The surface this nanobody covered was a patch of loops and neighbouring strands on bacterial large ribosomal subunit protein uL18, where charged side chains mingled with aromatic rings.

The target sequence was: MRSVKLKKEQYLRRRKRSKKPFPVSGEYRLCVYKSAKHIEAQIIDDFNQTTLVAASSKEKAFSKEKINKSELASLVGKSLSERAKAKKVKKVYFDRNGFRYHGRIKSFAEASRKGGLEF

The starting nanobody was: QVQLQESGGGLVQAGGSLRLSCAASGTIISYNLMGWYRQAPGKERELVAGILTSGGTKYADSVKSRFTISRDNAKNTVYLQMNSLKPEDTAVYYCAAIRRYRGVETYWGQGTQVTVSS

The two are predicted to dock like this:
């Protein structure tokens, strides 16, 4: 009961801070999904409803890697950013698909930024 | 809920002009990607012009320099000025709103017919 009141107050403060319109910039959307074993990502043109580039830890290039899941996420991010550069895609809106920005998602995102994506 | 109402279509001679309007309710257009799309008989729907939340614009190559997308935030309305119309521009034109807030939602208008005769 006491914890519920405190969480409500914290929620209301966060809501007040975010009442201003968010100009969601970027022509393209970087969407990421993870499962227990894999991480996958796409850069999507929402105007045309098409995928411009994609990368997935399920690809054969990664099947022989002896690395942990965070390092695998970094390799997927690097691969995605290289493919994006080939398509001249730089600025994106990062859609975490509800996942928190830590662990494998953070590893993926940082590698993608190092590879030239802006978000 | 979100409703988009197109108007301004009709029959026009080649070389003529039309201005399409898309009045929105249930959403604020500056929070959305806003687009004009068209679908000619036997063809798939294609993007004609888009306006980003930032106000930046994009156009299909086939209409670049002839068409201009704009918005009036006070009237919550998006426009498509179509100049130098060609018979190839004949299609049903649709307004769409793409909201990127906690996911992606796309809302479509009912469409307005544009017919360009030679």
């Amino acid at each position: 009961m006491r914890s519920v009141k405190l969480k409500k107050e914290q929620y209301l403060r966060r809501r007040k801070r975010s009442k201003k319109p968010f100009p969601v910039s970027g022509e393209y959307r970087l969407c990421v999904y993870k499962s227990a074993k894999h991480i996958e990502a796409q850069i999507i043109d929402d105007f045309n409803q098409t995928t411009l580039v994609a990368a997935s830890s399920k690809e054969k290039a990664f099947s022989k890697e002896k690395i942990n899941k965070s390092e695998l996420a970094s390799l997927v991010g690097k691969s995605l950013s290289e493919r994006a550069k080939a398509k001249k895609v730089k600025k994106v809106y990062f859609d975490r698909n509800g996942f928190r920005y830590h662990g494998r998602i953070k590893s993926f995102a940082e590698a993608s930024r190092k590879g030239g994506l802006e978000f | 809920q979100v409703q988009l109402q197109e108007s301004g279509g009709g029959l026009v001679q080649a070389g003529g002009s039309l201005r399409l309007s898309c009045a929105a309710s249930g959403t604020i257009i500056s929070y959305n990607l806003m687009g004009w799309y068209r679908q000619a008989p036997g063809k798939e729907r294609e993007l004609v012009a888009g306006i980003l939340t930032s106000g930046g614009t994009k156009y299909a190559d086939s209409v670049k320099s002839r068409f201009t997308i704009s918005r009036d935030n006070a009237k919550n309305t998006v426009y498509l000025q179509m100049n130098s119309l060609k018979p190839e521009d004949t299609a049903v034109y649709y307004c769409a709103a793409i909201r990127r807030y906690r996911g992606v939602e796309t809302y479509w208008g009912q469409g307005t017919q544009v017919t360009v005769s030679s």

Every structure and outcome here was computed, with designs judged at their predicted interface, and none was measured. Residues were numbered sequentially along each chain, without an antibody numbering scheme.

At the outset, binder Leu33, Tyr37, Leu47, Leu52 and Ile98 gathered around target Phe47, while binder Lys58 and Arg100 met nearby acidic residues. Each round mutated the running best, and only improvements were carried forward.

The first round was I51L/R100K. In CDR2, Ile51 grazed target Phe47. In CDR3, Arg100 formed a salt bridge with target Asp46, lay against Tyr93 and hydrogen-bonded to the backbone of Gly26 and Glu27. Relative to the starting design, the pair greatly weakened the predicted association. No reliable pose emerged. Lysine lacks arginine's broad hydrogen-bonding group, but either mutation could have been responsible.

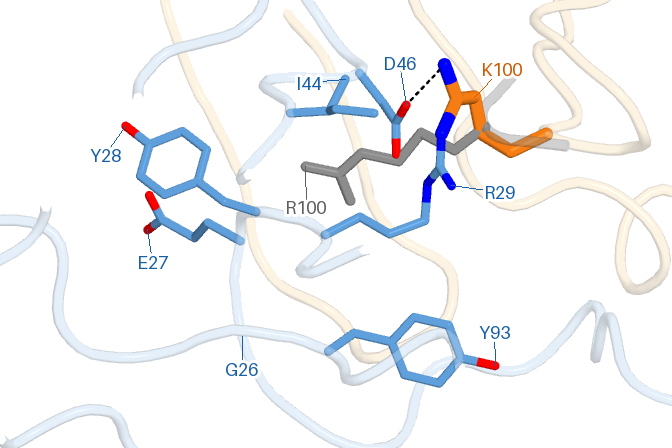
R100K is shown with the old side chain gray, the new one orange, and target residues including Gly26, Glu27, Asp46 and Tyr93 blue. Throughout, dashed lines are the polar contacts of just the one model drawn; the text follows the consensus of the predictions, so the two can differ.

Next came T53P in CDR2, where threonine brushed target Val24. With this mutation, predicted binding improved, and it was kept. Proline lightly touched target Phe22 and Val24, while binder Leu52 gained contact with target Glu27. Its rigid ring may have favored a useful loop shape.

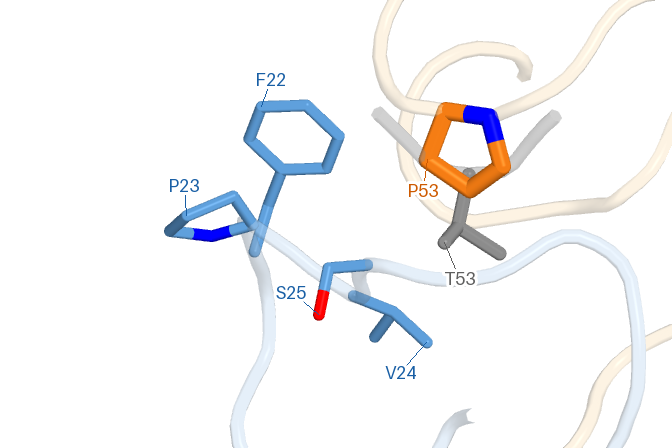
T53P is shown beside target Phe22, Pro23, Val24 and Ser25.

Round three tried S30G/Y101N. Ser30 in CDR1 skimmed target Phe22, and Tyr101 in CDR3 rested on target Lys19, Lys20 and Pro21. In this variant, the binder's modelled hold was weaker. The pose shifted, Gly30 had no stable contact, and Asn101 hydrogen-bonded to target Arg29 and Gln42. Those bonds perhaps failed to repay the lost aromatic packing or glycine's added flexibility.

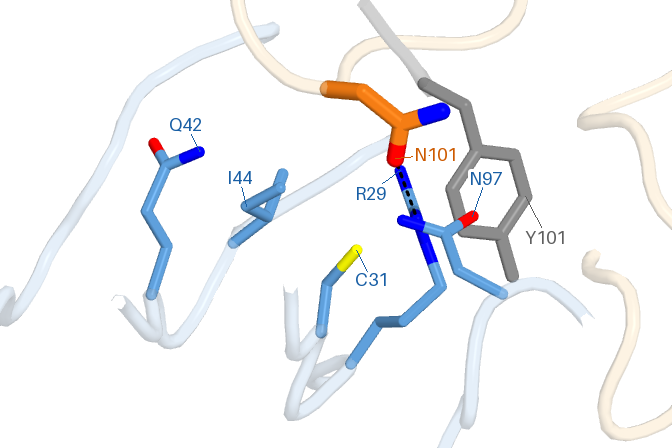
Y101N is shown near target Arg29 and Gln42, with the old binder laid onto the new pose.

V104T changed a CDR3 valine that leaned on target Arg29. For this variant, predicted affinity held steady, so valine stayed. Threonine made the same contact, suggesting that a similarly shaped polar group was tolerated.

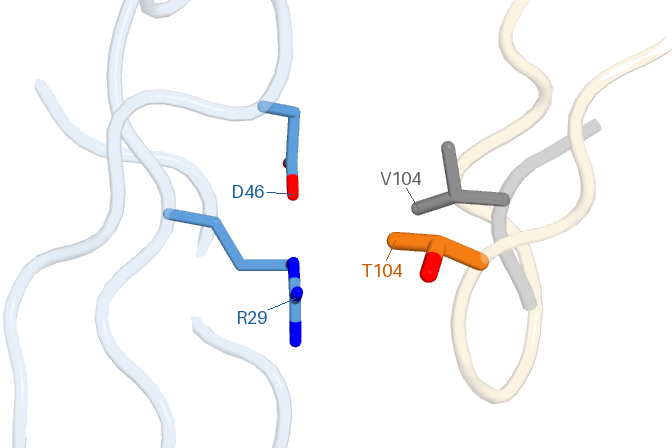
V104T is shown with target Arg29 and Asp46.

Round five combined L33I/I51L. Leu33 in CDR1 pressed against target Phe47, which binder Ile51 only grazed. Compared with the running best, the pair sharply weakened the computed association. Again there was no dependable pose. Both such rounds shared I51L, making it a suspect, although it was never tested alone.

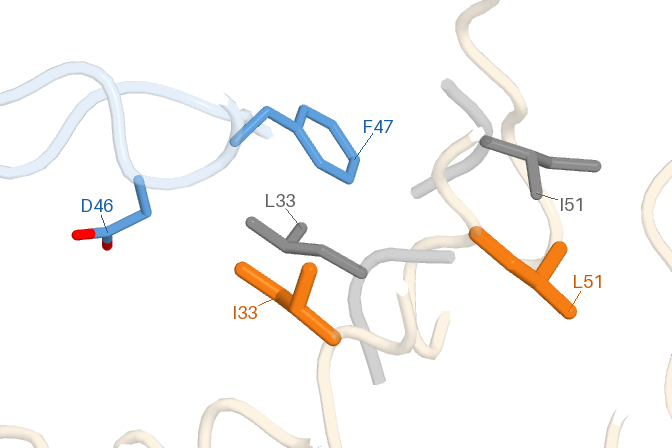
L33I/I51L is shown with target Asp46 and Phe47.

Then came K58I/R99T. Lys58 in CDR2 lay against target Glu27 and Phe47 and formed salt bridges with Glu27 and Asp45; Arg99 in CDR3 had no regular partner. Here, predicted binding was essentially unaffected, and the pair was set aside. Ile58 retained the packing without the bridges, hinting that the hydrocarbon portion mattered more than the charge.

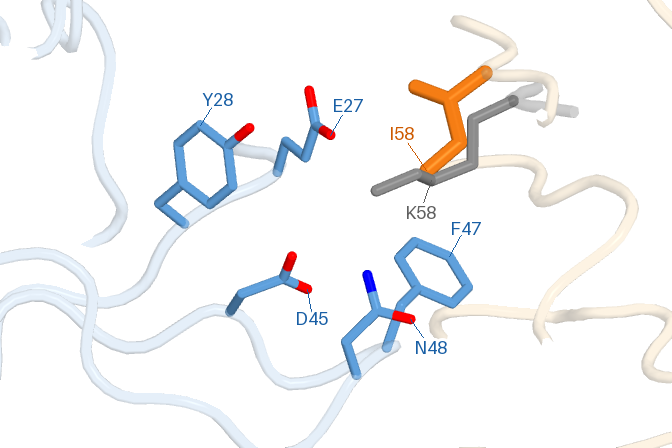
K58I is shown with target Glu27, Asp45 and Phe47.

Round seven brought S54D/V104A. Ser54 in CDR2 had no lasting contact, while Val104 still met target Arg29. In this variant, the predicted hold was stronger, and both mutations were kept. Asp54 brushed target Ser25, Ala104 settled against target Asp46, and the backbone of binder Gly103 hydrogen-bonded to target Asp95. The smaller alanine may have let CDR3 sit closer, though neither mutation was isolated.

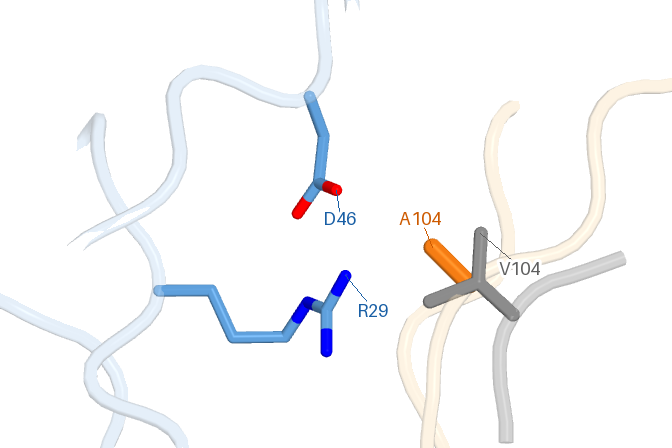
V104A is shown beside target Arg29 and Asp46.

L33A/D54F changed the leucine on target Phe47 and the aspartate beside target Ser25. For this variant, computed affinity declined steeply. Ala33 still reached target Phe47, and Phe54 only skimmed target Phe22 and Ser25. Binder Tyr31 and Pro53 lost their packing. Alanine probably covered less of the ring, with the new phenylalanine offering little in return.

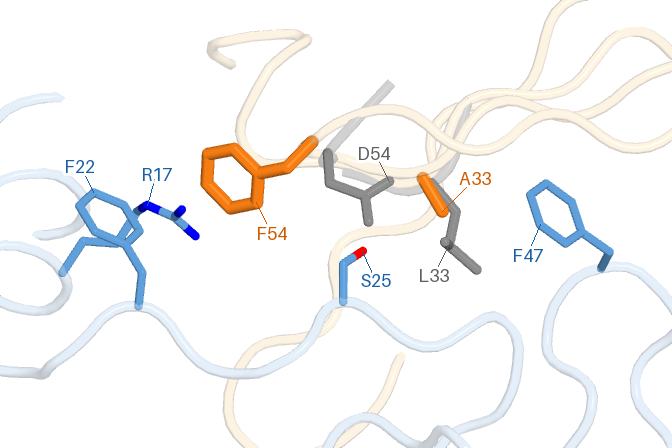
L33A/D54F is shown near target Phe22, Ser25 and Phe47, with the old binder laid onto the new pose.

Round nine, A104Y, replaced the alanine lying against target Asp46. Relative to the running best, it weakened the predicted association. Tyrosine reached both target Arg29 and Asp46, but the bond from binder Gly103 to target Asp95 disappeared. The bulky ring plausibly displaced the neighbouring backbone.

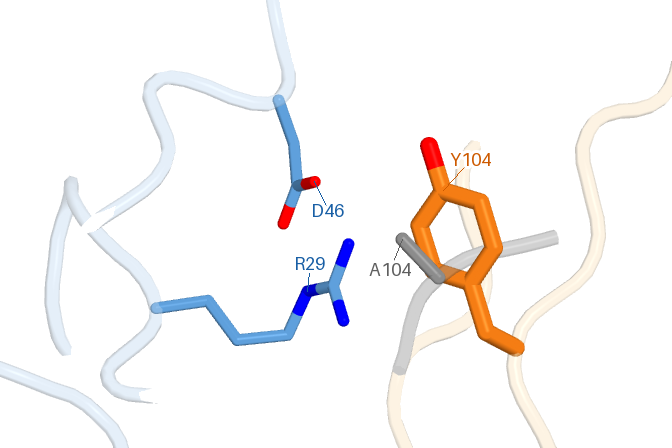
A104Y is shown with target Arg29 and Asp46.

Next was Y31R/E105K. Tyr31 in CDR1 rested on target Phe22, and Glu105 in CDR3 had no consistent partner. With this pair, modelled binding improved, giving a new running best. Neither new side chain made a steady target contact, so the contacts did not explain the gain.

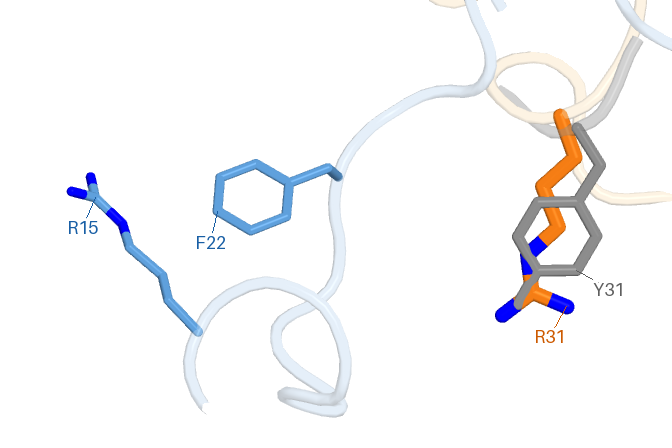
Y31R is shown with target Arg15 and Phe22.

Round eleven, L33Y/G103E, altered the leucine on target Phe47 and the CDR3 glycine bonded to target Asp95. In this variant, the expected hold was far weaker. The binder took a different pose, with Tyr33 against target Phe22, Val24 and Glu27, and Glu103 in a salt bridge with target Arg96. One or both larger side chains probably could not fit the earlier arrangement.

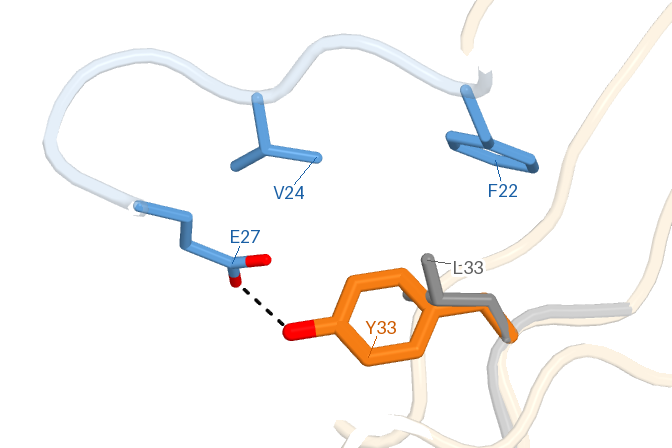
L33Y is shown near target Phe22, Val24 and Glu27, with the old binder laid onto the new pose.

I98T changed a CDR3 isoleucine nestled against target Asp46 and Phe47. For this variant, predicted affinity declined. Threonine lost the ring and scarcely reached target Asp46, suggesting that it was too small and polar for this spot.

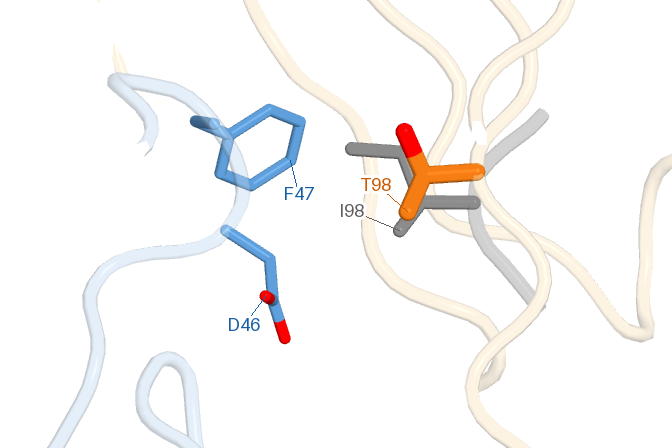
I98T is shown beside target Asp46 and Phe47.

Round thirteen, L52A, shortened a CDR2 leucine touching target Glu27 and Phe47. Against the running best, it left the computed association about the same, and leucine stayed. Alanine met target Gly26 and Glu27, while binder Asp54 gained a backbone hydrogen bond with target Ser25 and a salt bridge with target Lys91. These may have offset the lost ring contact.

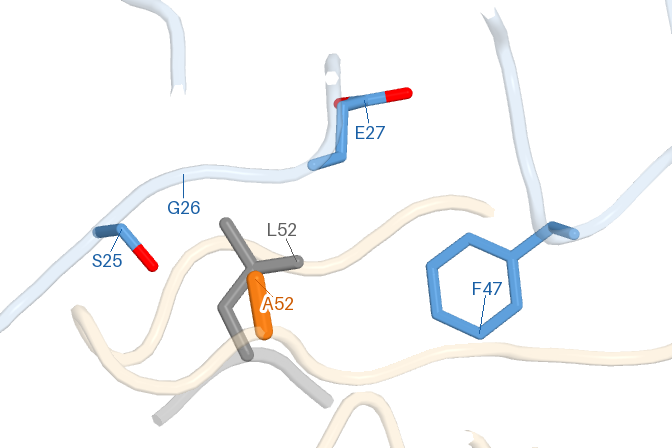
L52A is shown with target Ser25, Gly26, Glu27 and Phe47.

Then came R100L. By now, this arginine lay against target Arg29 and Tyr93, with hydrogen bonds to Gly26 and Tyr93. With leucine there, predicted binding suffered greatly. Leu100 touched target Asp46 and Tyr93, but both hydrogen bonds vanished, as did the one from binder Gly103 to target Asp95. Arginine apparently anchored CDR3 in a way that nonpolar packing could not.

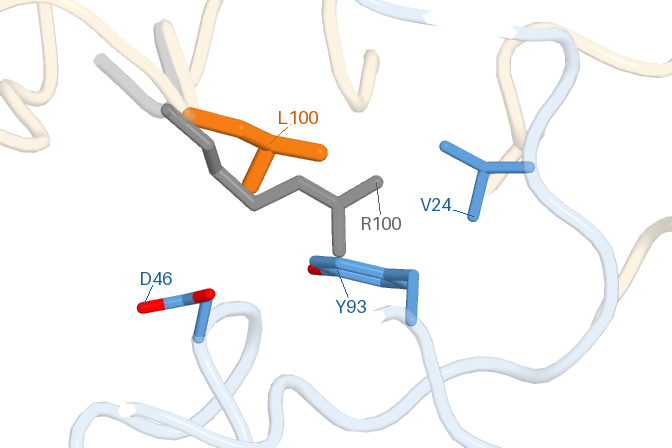
R100L is shown near target Val24, Asp46 and Tyr93, with the old binder laid onto the new pose.

Round fifteen tried K58A/Y101I. Lys58 touched target Phe47 and paired with Glu27, while binder Tyr101 now only brushed target Tyr93. In this variant, the modelled hold was weaker. Ala58 hardly reached target Glu27, and Ile101 found no stable partner. Since isoleucine had been tolerated at 58, lost packing was a plausible cause, though Y101I may have contributed.

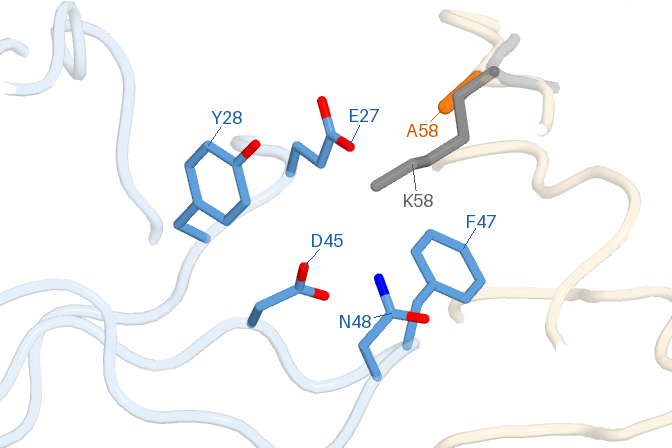
K58A is shown with target Glu27, Asp45 and Phe47.

I98M/R100S replaced the isoleucine on target Asp46 and Phe47 and the arginine bonded to target Gly26 and Tyr93. For this variant, predicted affinity fell sharply. Met98 kept contact with target Phe47, and Ser100 touched target Val24 and hydrogen-bonded to Asp46. Binder Gly103 again lost its bond. The resemblance to R100L pointed to the missing arginine, without clearing methionine.

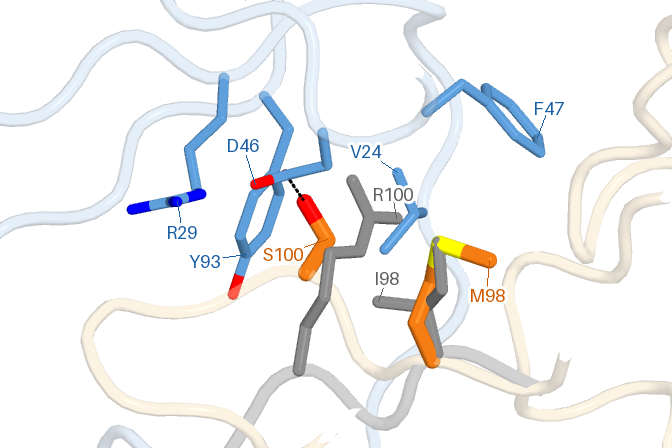
I98M/R100S is shown near target Val24, Asp46, Phe47 and Tyr93, with the old binder laid onto the new pose.

The best design overall came from round ten, carried Y31R/T53P/S54D/V104A/E105K, and was predicted to bind far better than the start.

Its sequence was: QVQLQESGGGLVQAGGSLRLSCAASGTIISRNLMGWYRQAPGKERELVAGILPDGGTKYADSVKSRFTISRDNAKNTVYLQMNSLKPEDTAVYYCAAIRRYRGAKTYWGQGTQVTVSS

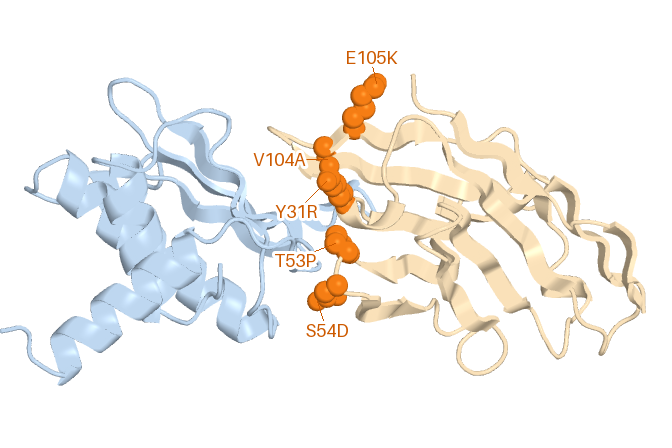
The final complex is shown with the target pale blue, the binder pale orange, and side chains that differ from the start as orange spheres.

So what did this target want? The predictions favored a nonpolar cradle for target Phe47, built from binder Leu33, Ile98 and the framework residues Tyr37 and Leu47, although those last two were never varied. Binder Leu52 was more negotiable, and position 58 seemed to need a side chain large enough to pack, charged or not.

In CDR3, the predictions favored arginine at 100, reaching target Gly26 and Tyr93, and glycine at 103 followed by a small residue, preserving the backbone bond to target Asp95. They also favored binder Pro53, whereas Asp54 with Ala104, and Arg31 with Lys105, were supported only as pairs. They argued against replacing binder Arg100, making 98 small and polar, or putting a large ring at 104. Changes at binder 33, 51, 101 and 103 also fared poorly, though always alongside another mutation.